Student: Which surface of the target does this nanobody cover? The target is an ArsR-family transcriptional regulator from Sebaldella termitidis.

Target sequence: MEQILGEKMINKKEITELAELFKIFSSETRLKILYLLIDTEMCVHDIAKLINMNQSAVSHQLAVLREAHLVRYERKGRVLFYSLKKSYVRKVLTQIIETKNSEVEK

Starting nanobody: QVQLQESGGGLVQAGGSLRLSCVASGRISSIAHMVWFRQAPGKERKFVAAIRGEKTDYAESVKGRFTISRDNAKNTVHLQMNSLKPEDTAVYYCHSLNLDVLRQYWGKGTQVTVSS

Modelled complex:
Amino acid sequence: MEQILGEKMINKKEITELAELFKIFSSETRLKILYLLIDTEMCVHDIAKLINMNQSAVSHQLAVLREAHLVRYERKGRVLFYSLKKSYVRKVLTQIIETKNSEVEK
Amino acid sequence: QVQLQESGGGLVQAGGSLRLSCVASGRISSIAHMVWFRQAPGKERKFVAAIRGEKTDYAESVKGRFTISRDNAKNTVHLQMNSLKPEDTAVYYCHSLNLDVLRQYWGKGTQVTVSS
């Protein structure tokens, strides 16, 4: 007899993708970058200013995020402007912020 | 509950000046790290200026024309905007920049319109 969690089951592919997402989130630097990009688009230079890191370090982290399909960029002239790629990432980050705000309210 | 409130926007001719203010209250205990963003219609919010401790930073498009400053006694951050251009037309937002926690506070925005 199969005991089905099936209507709410996470299949093996989804579990692997979720685990990879959490590995990306395990970096304070990457979280700060994602946090900045929730409602904005920014170039490497401005991100580096706001998180107080050099541009090459920020560029490296953005490459990791882009390879993970969490951010995208658009060229505007000679400058690349980064933004969040997937709407579910924005929703997850926003929900975390809202939840923590609610906990502080208590 | 209002955390950040902008004022000082308006209509101005190209070449003119405006001074924006952002008053922090409520849950914002420190204005040591504050940022101005702006948003043109149909666009994402873009960085304008930041003040973090003693350090100030500016977007290239406004450097030399805009000055960010802080008045700790009044819990207020200012953006002095000189030599305004039509491309500066946008809603200007004050933003609390606290990268040690995942919380964001945005003001309601103040409209700046620069006519040619």

Tutor: It covers a patch of helices and a connecting loop. Numbering each chain sequentially, the binder's CDR3 lies against target K32, Y35, L36, L50 and I51, its CDR2 meets target K49, and its framework rests on the target loop at T40, E41 and M42. All structures and outcomes here are computed by comparing modelled interfaces, not measured.

Student: Is binding lower or higher after L99→A and D100→Y in the binder's CDR3?

Tutor: Far lower, by prediction. Binder L99 nestles among target K32, Y35, L36 and I51, while D100 only grazes that lysine. The mutant cannot be placed reliably. Alanine may leave a hydrophobic gap, but the tyrosine could share the blame. The start remains the incumbent, our best design so far.

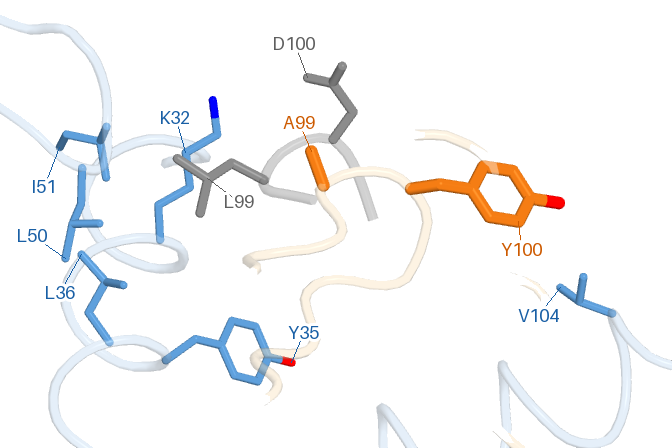
Binder L99→A and D100→Y near target K32, Y35, L36 and I51, with old side chains gray, new ones orange and target residues blue. Throughout, dashed lines are the polar contacts of just the one model drawn; the text counts only contacts that most of the models share.

Student: If the K55→E mutant were built, would it beat the incumbent?

Tutor: Most likely, yes, so E55 is carried forward. In CDR2, K55 brushes target N52, whereas glutamate has no steady partner. The pose shifts, bringing framework V35 and F37 onto target L50 and losing some contacts with target T40 and E41. The gain may come from that repositioning or from the reversed charge.

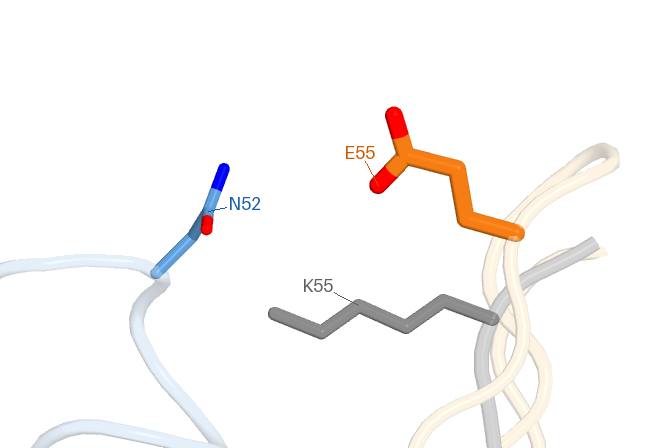
Binder K55→E beside target N52.

Student: My colleague thinks R52→Y with R103→W binds more poorly than the incumbent. Is that true?

Tutor: Yes, it is predicted to bind far more poorly. CDR2's R52 rests against target N52, and CDR3's R103 forms a salt bridge with target E105. With bulky aromatics replacing both flexible, charged side chains, no dependable pose emerges. Their effects cannot be separated, and both are dropped.

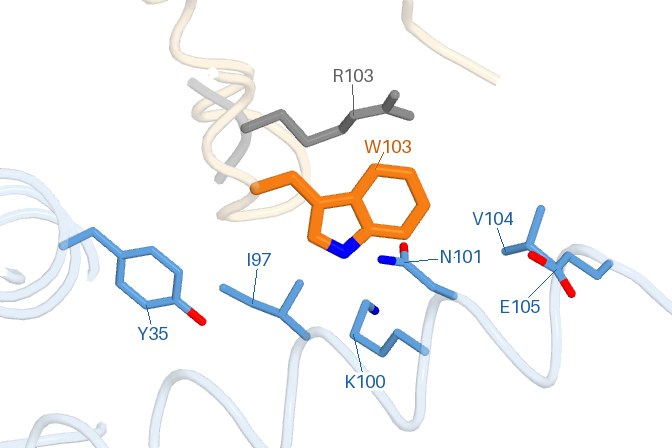
Binder R103→W near target Y35, V104 and E105.

Student: In deciding what to keep, should we expect L97→V to bind worse?

Tutor: Yes, far worse in the model. L97 in CDR3 sits against target L36 and L50, and the mutant finds no convincing placement. Valine is still hydrophobic, but it is shorter and branches nearer the backbone, so it probably cannot reach across those leucines.

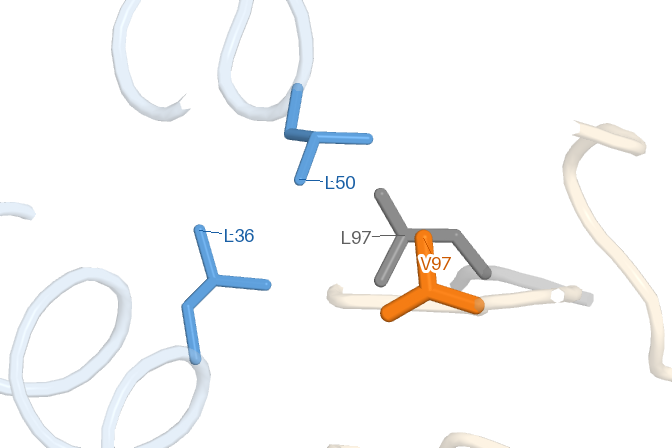
Binder L97→V with target L36 and L50.

Student: Would R103→T hurt the binder's grip?

Tutor: Yes, it is expected to weaken binding greatly. The arginine pairs with target E105, while threonine leaves the whole pose uncertain. The lost charge or the new branched shape might be responsible, but this mutant alone cannot tell us.

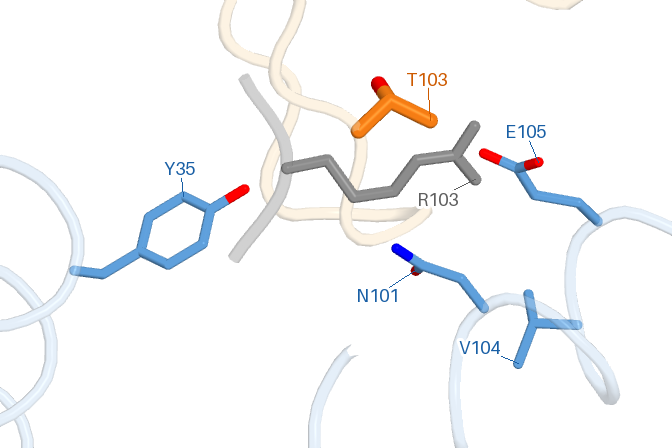
Binder R103→T laid onto the earlier design's pose, near target Y35 and E105.

Student: And after R103→S, is binding lower or higher?

Tutor: Neither; it is predicted to be essentially the same, and R103 stays. Serine merely skims target Y35, and binder R52 leaves target N52. The salt bridge to target E105 disappears here too, so its loss cannot by itself explain threonine's result. Perhaps threonine's branching disturbs the loop.

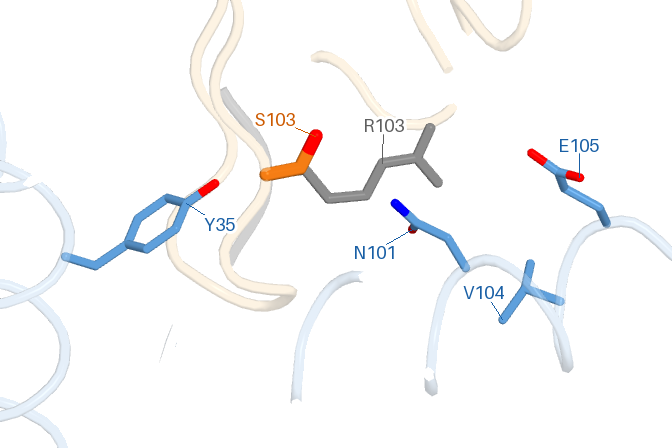
Binder R103→S near target Y35 and E105.

Student: Assuming L97→Q were built, would it outdo the incumbent?

Tutor: Probably not; it would fall short. Glutamine trades packing against target L36 and L50 for a hydrogen bond to the latter's backbone. Binder L99 gains target Y35, while binder R52 loses target N52. Taken with valine's larger loss, this suggests that position 97 needs both reach and hydrophobic character.

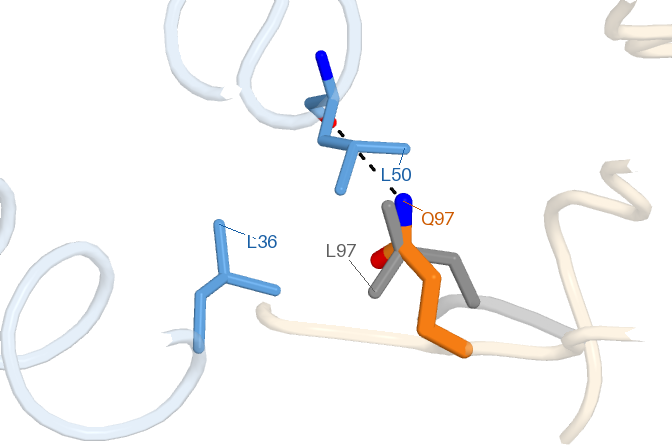
Binder L97→Q with target L36 and L50.

Student: Is my colleague right to suspect that Y58→R with L102→I binds more poorly?

Tutor: Yes, the computed loss is large, with no trustworthy pose. CDR2's Y58 hardly reaches target K49, whereas CDR3's L102 lies against target K32 and Y35, its backbone hydrogen bonding to that tyrosine. Arginine might repel target K49, or isoleucine might fit badly; neither change is tested alone.

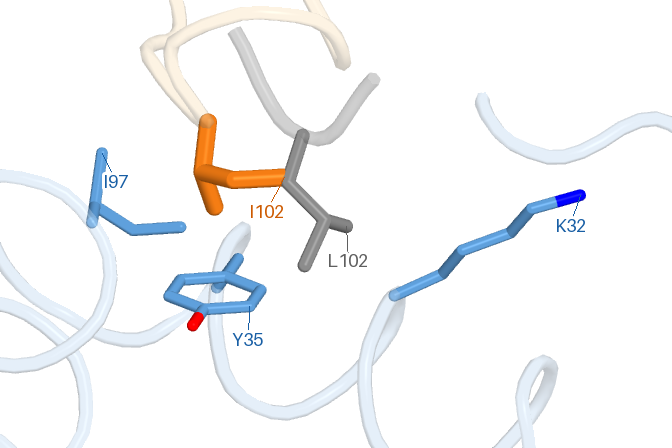
Binder L102→I among target K32, Y35 and I97.

Student: Should we set aside R27→Q with D100→E as a weaker binder?

Tutor: It should bind about as well, though the incumbent stays. In CDR1, glutamine grazes target E105 just as arginine does. Either acid at binder position 100 forms a salt bridge with target K32, so the extra length seems tolerated. Binder R52 again loses target N52.

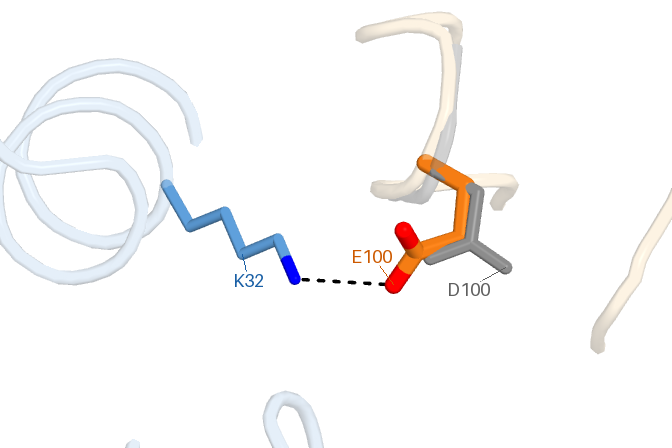
Binder D100→E beside target K32.

Student: Would D57→H with R103→E loosen the grip?

Tutor: No, it is predicted to improve it, and both changes join the incumbent. CDR2's D57 forms a salt bridge with target K49; histidine still leans on that lysine but hydrogen bonds to target D46. Binder position 103 exchanges its bridge to target E105 for a backbone hydrogen bond to target Y35. The pose shifts, with binder F37 and E44 settling onto target T40, and binder H33 replacing V35 and F37 against target L50. Neither change can take sole credit.

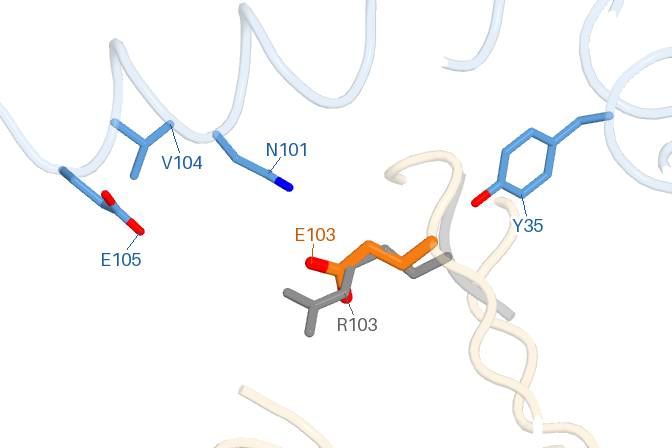
Binder R103→E near target Y35, N101, V104 and E105.

Student: Does R52→Q lower binding or raise it?

Tutor: Neither, in the model, so R52 stays. The arginine now hydrogen bonds to the backbone of target K49 and L50. Glutamine keeps the bond to target L50 and also rests against it, suggesting that a neutral donor can serve here.

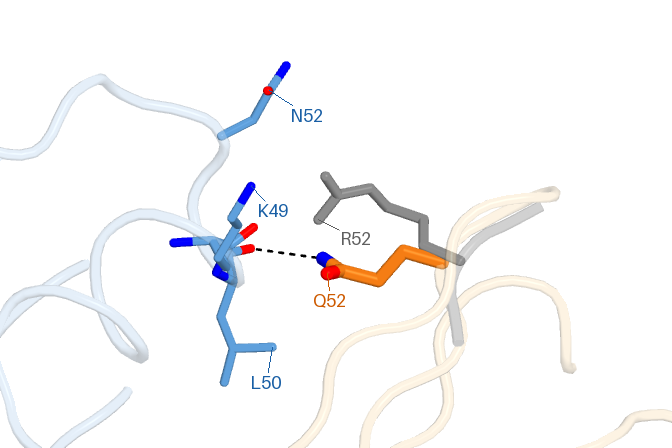
Binder R52→Q near target K49, L50 and N52.

Student: If V101→Y were made, would it beat the incumbent?

Tutor: Probably not; they would be even. This CDR3 position hydrogen bonds to target K100 through its backbone, which either residue can do. The ring adds no steady contact, and losing binder R52's bond to target K49 and binder L99's contact with target Y35 brings no evident net cost.

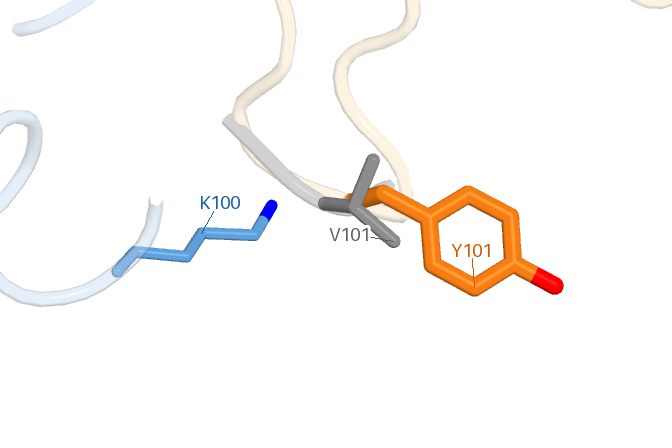
Binder V101→Y beside target K100.

Student: My colleague expects Q104→G to bind more poorly. Do you agree?

Tutor: No, it is predicted to bind more strongly, and it becomes the incumbent. Q104 in CDR3 presses against target Y35 and bonds to it through the backbone. Glycine keeps just the bond. Binder L102 gains target L31, while binder E103 loses its bond to target Y35. Removing the side chain plausibly lets the loop settle more comfortably.

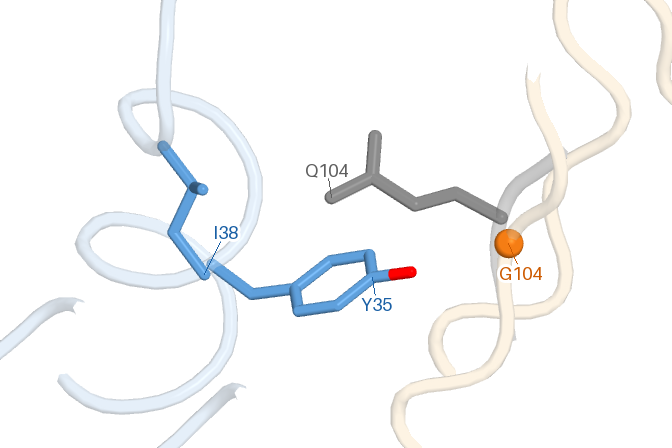
Binder Q104→G near target Y35 and I38.

Student: As we sort the designs, should the reversal E103→R bind worse?

Tutor: No, the prediction is about the same, and E103 stays. Glutamate only brushes target Y35; arginine does likewise and also skims target N101 and V104, while binder L102 loses target L31. Charge at this position seems to matter little in this pose.

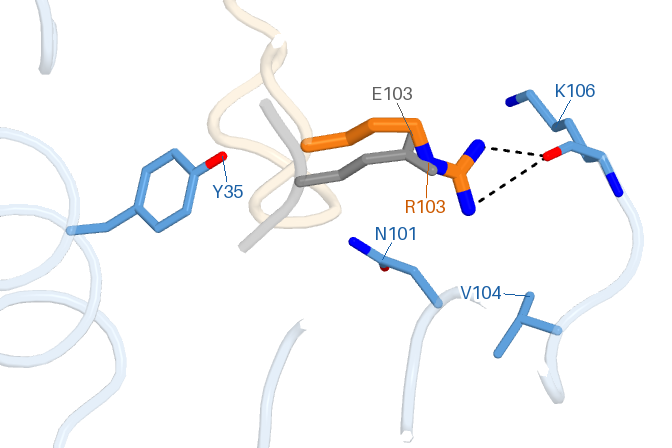
Binder E103→R near target Y35, N101 and V104.

Student: Would V101→T hurt the binder's hold?

Tutor: No, predicted binding holds steady, and valine stays. Threonine is similar in shape but polar, and the backbone bond to target K100 lapses. Binder L99 gains target L50 as binder L102 loses target L31, which may even out.

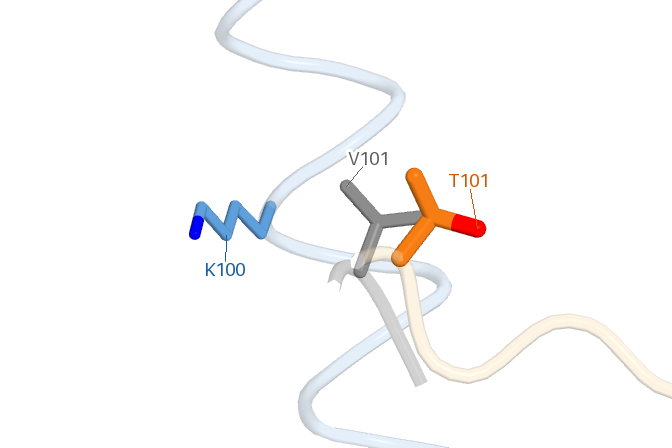
Binder V101→T beside target K100.

Student: Is binding lower or higher after Y105→T?

Tutor: Essentially unchanged, as modelled. Neither residue at this end of CDR3 has a lasting contact with the target, so the ring appears dispensable. Binder L99 picks up target L50 without clear benefit, and the incumbent stands.

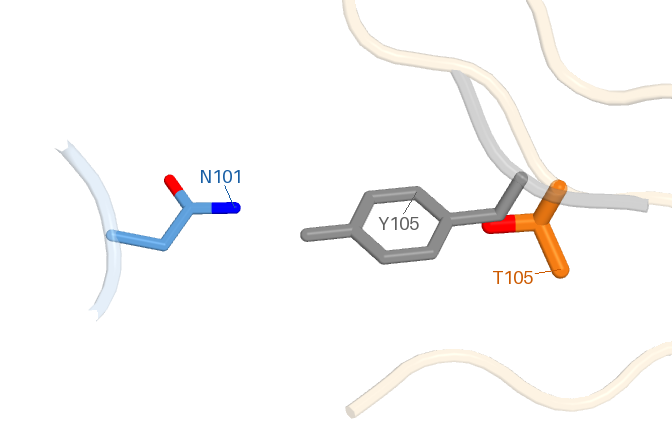
Binder Y105→T near target N101.

Student: Supposing Y105→E were built, would it come out ahead?

Tutor: Probably not; expect a tie, leaving tyrosine in place. Glutamate likewise finds no steady partner, so this position seems to tolerate charge too. Binder H57 loses its hydrogen bond to target D46, hinting that this bond is not essential.

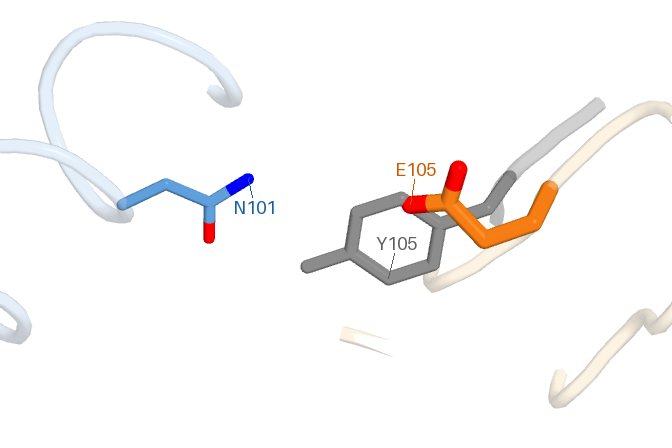
Binder Y105→E near target N101.

Student: Is it true, as my colleague thinks, that L102→E with Y105→L binds more poorly?

Tutor: Yes, far more poorly by prediction, and without a reliable pose. Binder L102 lies against target L31, K32 and Y35, where burying a carboxylate would probably be costly. Since binder position 105 tolerates other changes, L102→E is the likelier cause, though it is not isolated.

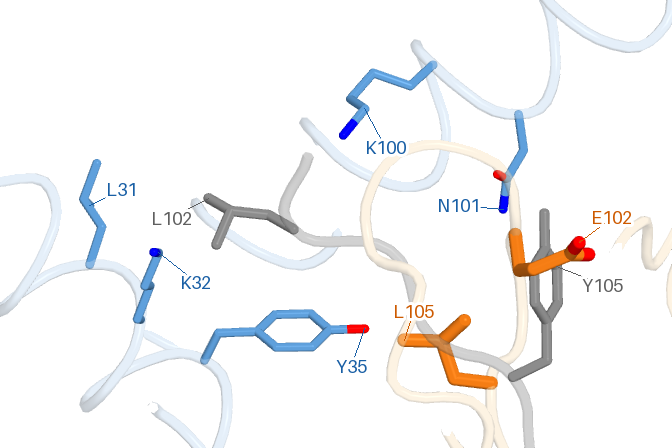
Binder L102→E and Y105→L laid onto the earlier design's pose, near target L31, K32, Y35 and N101.

Student: Which design is best overall?

Tutor: The one carrying K55→E, D57→H, R103→E and Q104→G. It is predicted to bind far better than the start, with a confidently modelled interface.

Its sequence: QVQLQESGGGLVQAGGSLRLSCVASGRISSIAHMVWFRQAPGKERKFVAAIRGEETHYAESVKGRFTISRDNAKNTVHLQMNSLKPEDTAVYYCHSLNLDVLEGYWGKGTQVTVSS

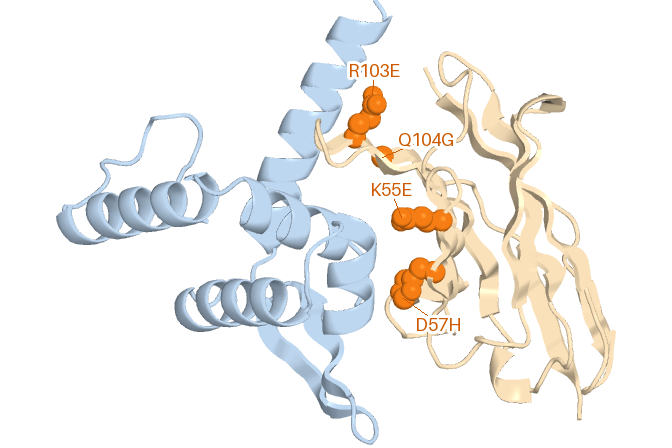
The whole final complex, with the target pale blue, the binder pale orange and side chains that differ from the start as orange spheres.

Student: So what does this target want from a binder?

Tutor: The predictions favor leucines at binder positions 97, 99 and 102, covering the patch formed by target L31, K32, Y35, L36 and I51. The evidence is cleanest at 97, the only one changed alone. Beside them, they favor glycine at 104, whose backbone bonds to target Y35, and accept either acid at 100, opposite target K32.

In CDR2, they favor glutamate at 55 and, as part of a paired change, histidine at 57 against target H45, D46 and K49. Framework F37, E44 to F47 and W106 cover the target loop around T40, E41 and M42, although no mutant tests them.

Binder positions 101 and 105 appear forgiving, and 103 accepts serine or either charge. The predictions argue against threonine at 103, a shorter or polar residue at 97 and, less certainly, shrinking 99, charging 102, putting aromatics at both 52 and 103, or pairing arginine at 58 with isoleucine at 102.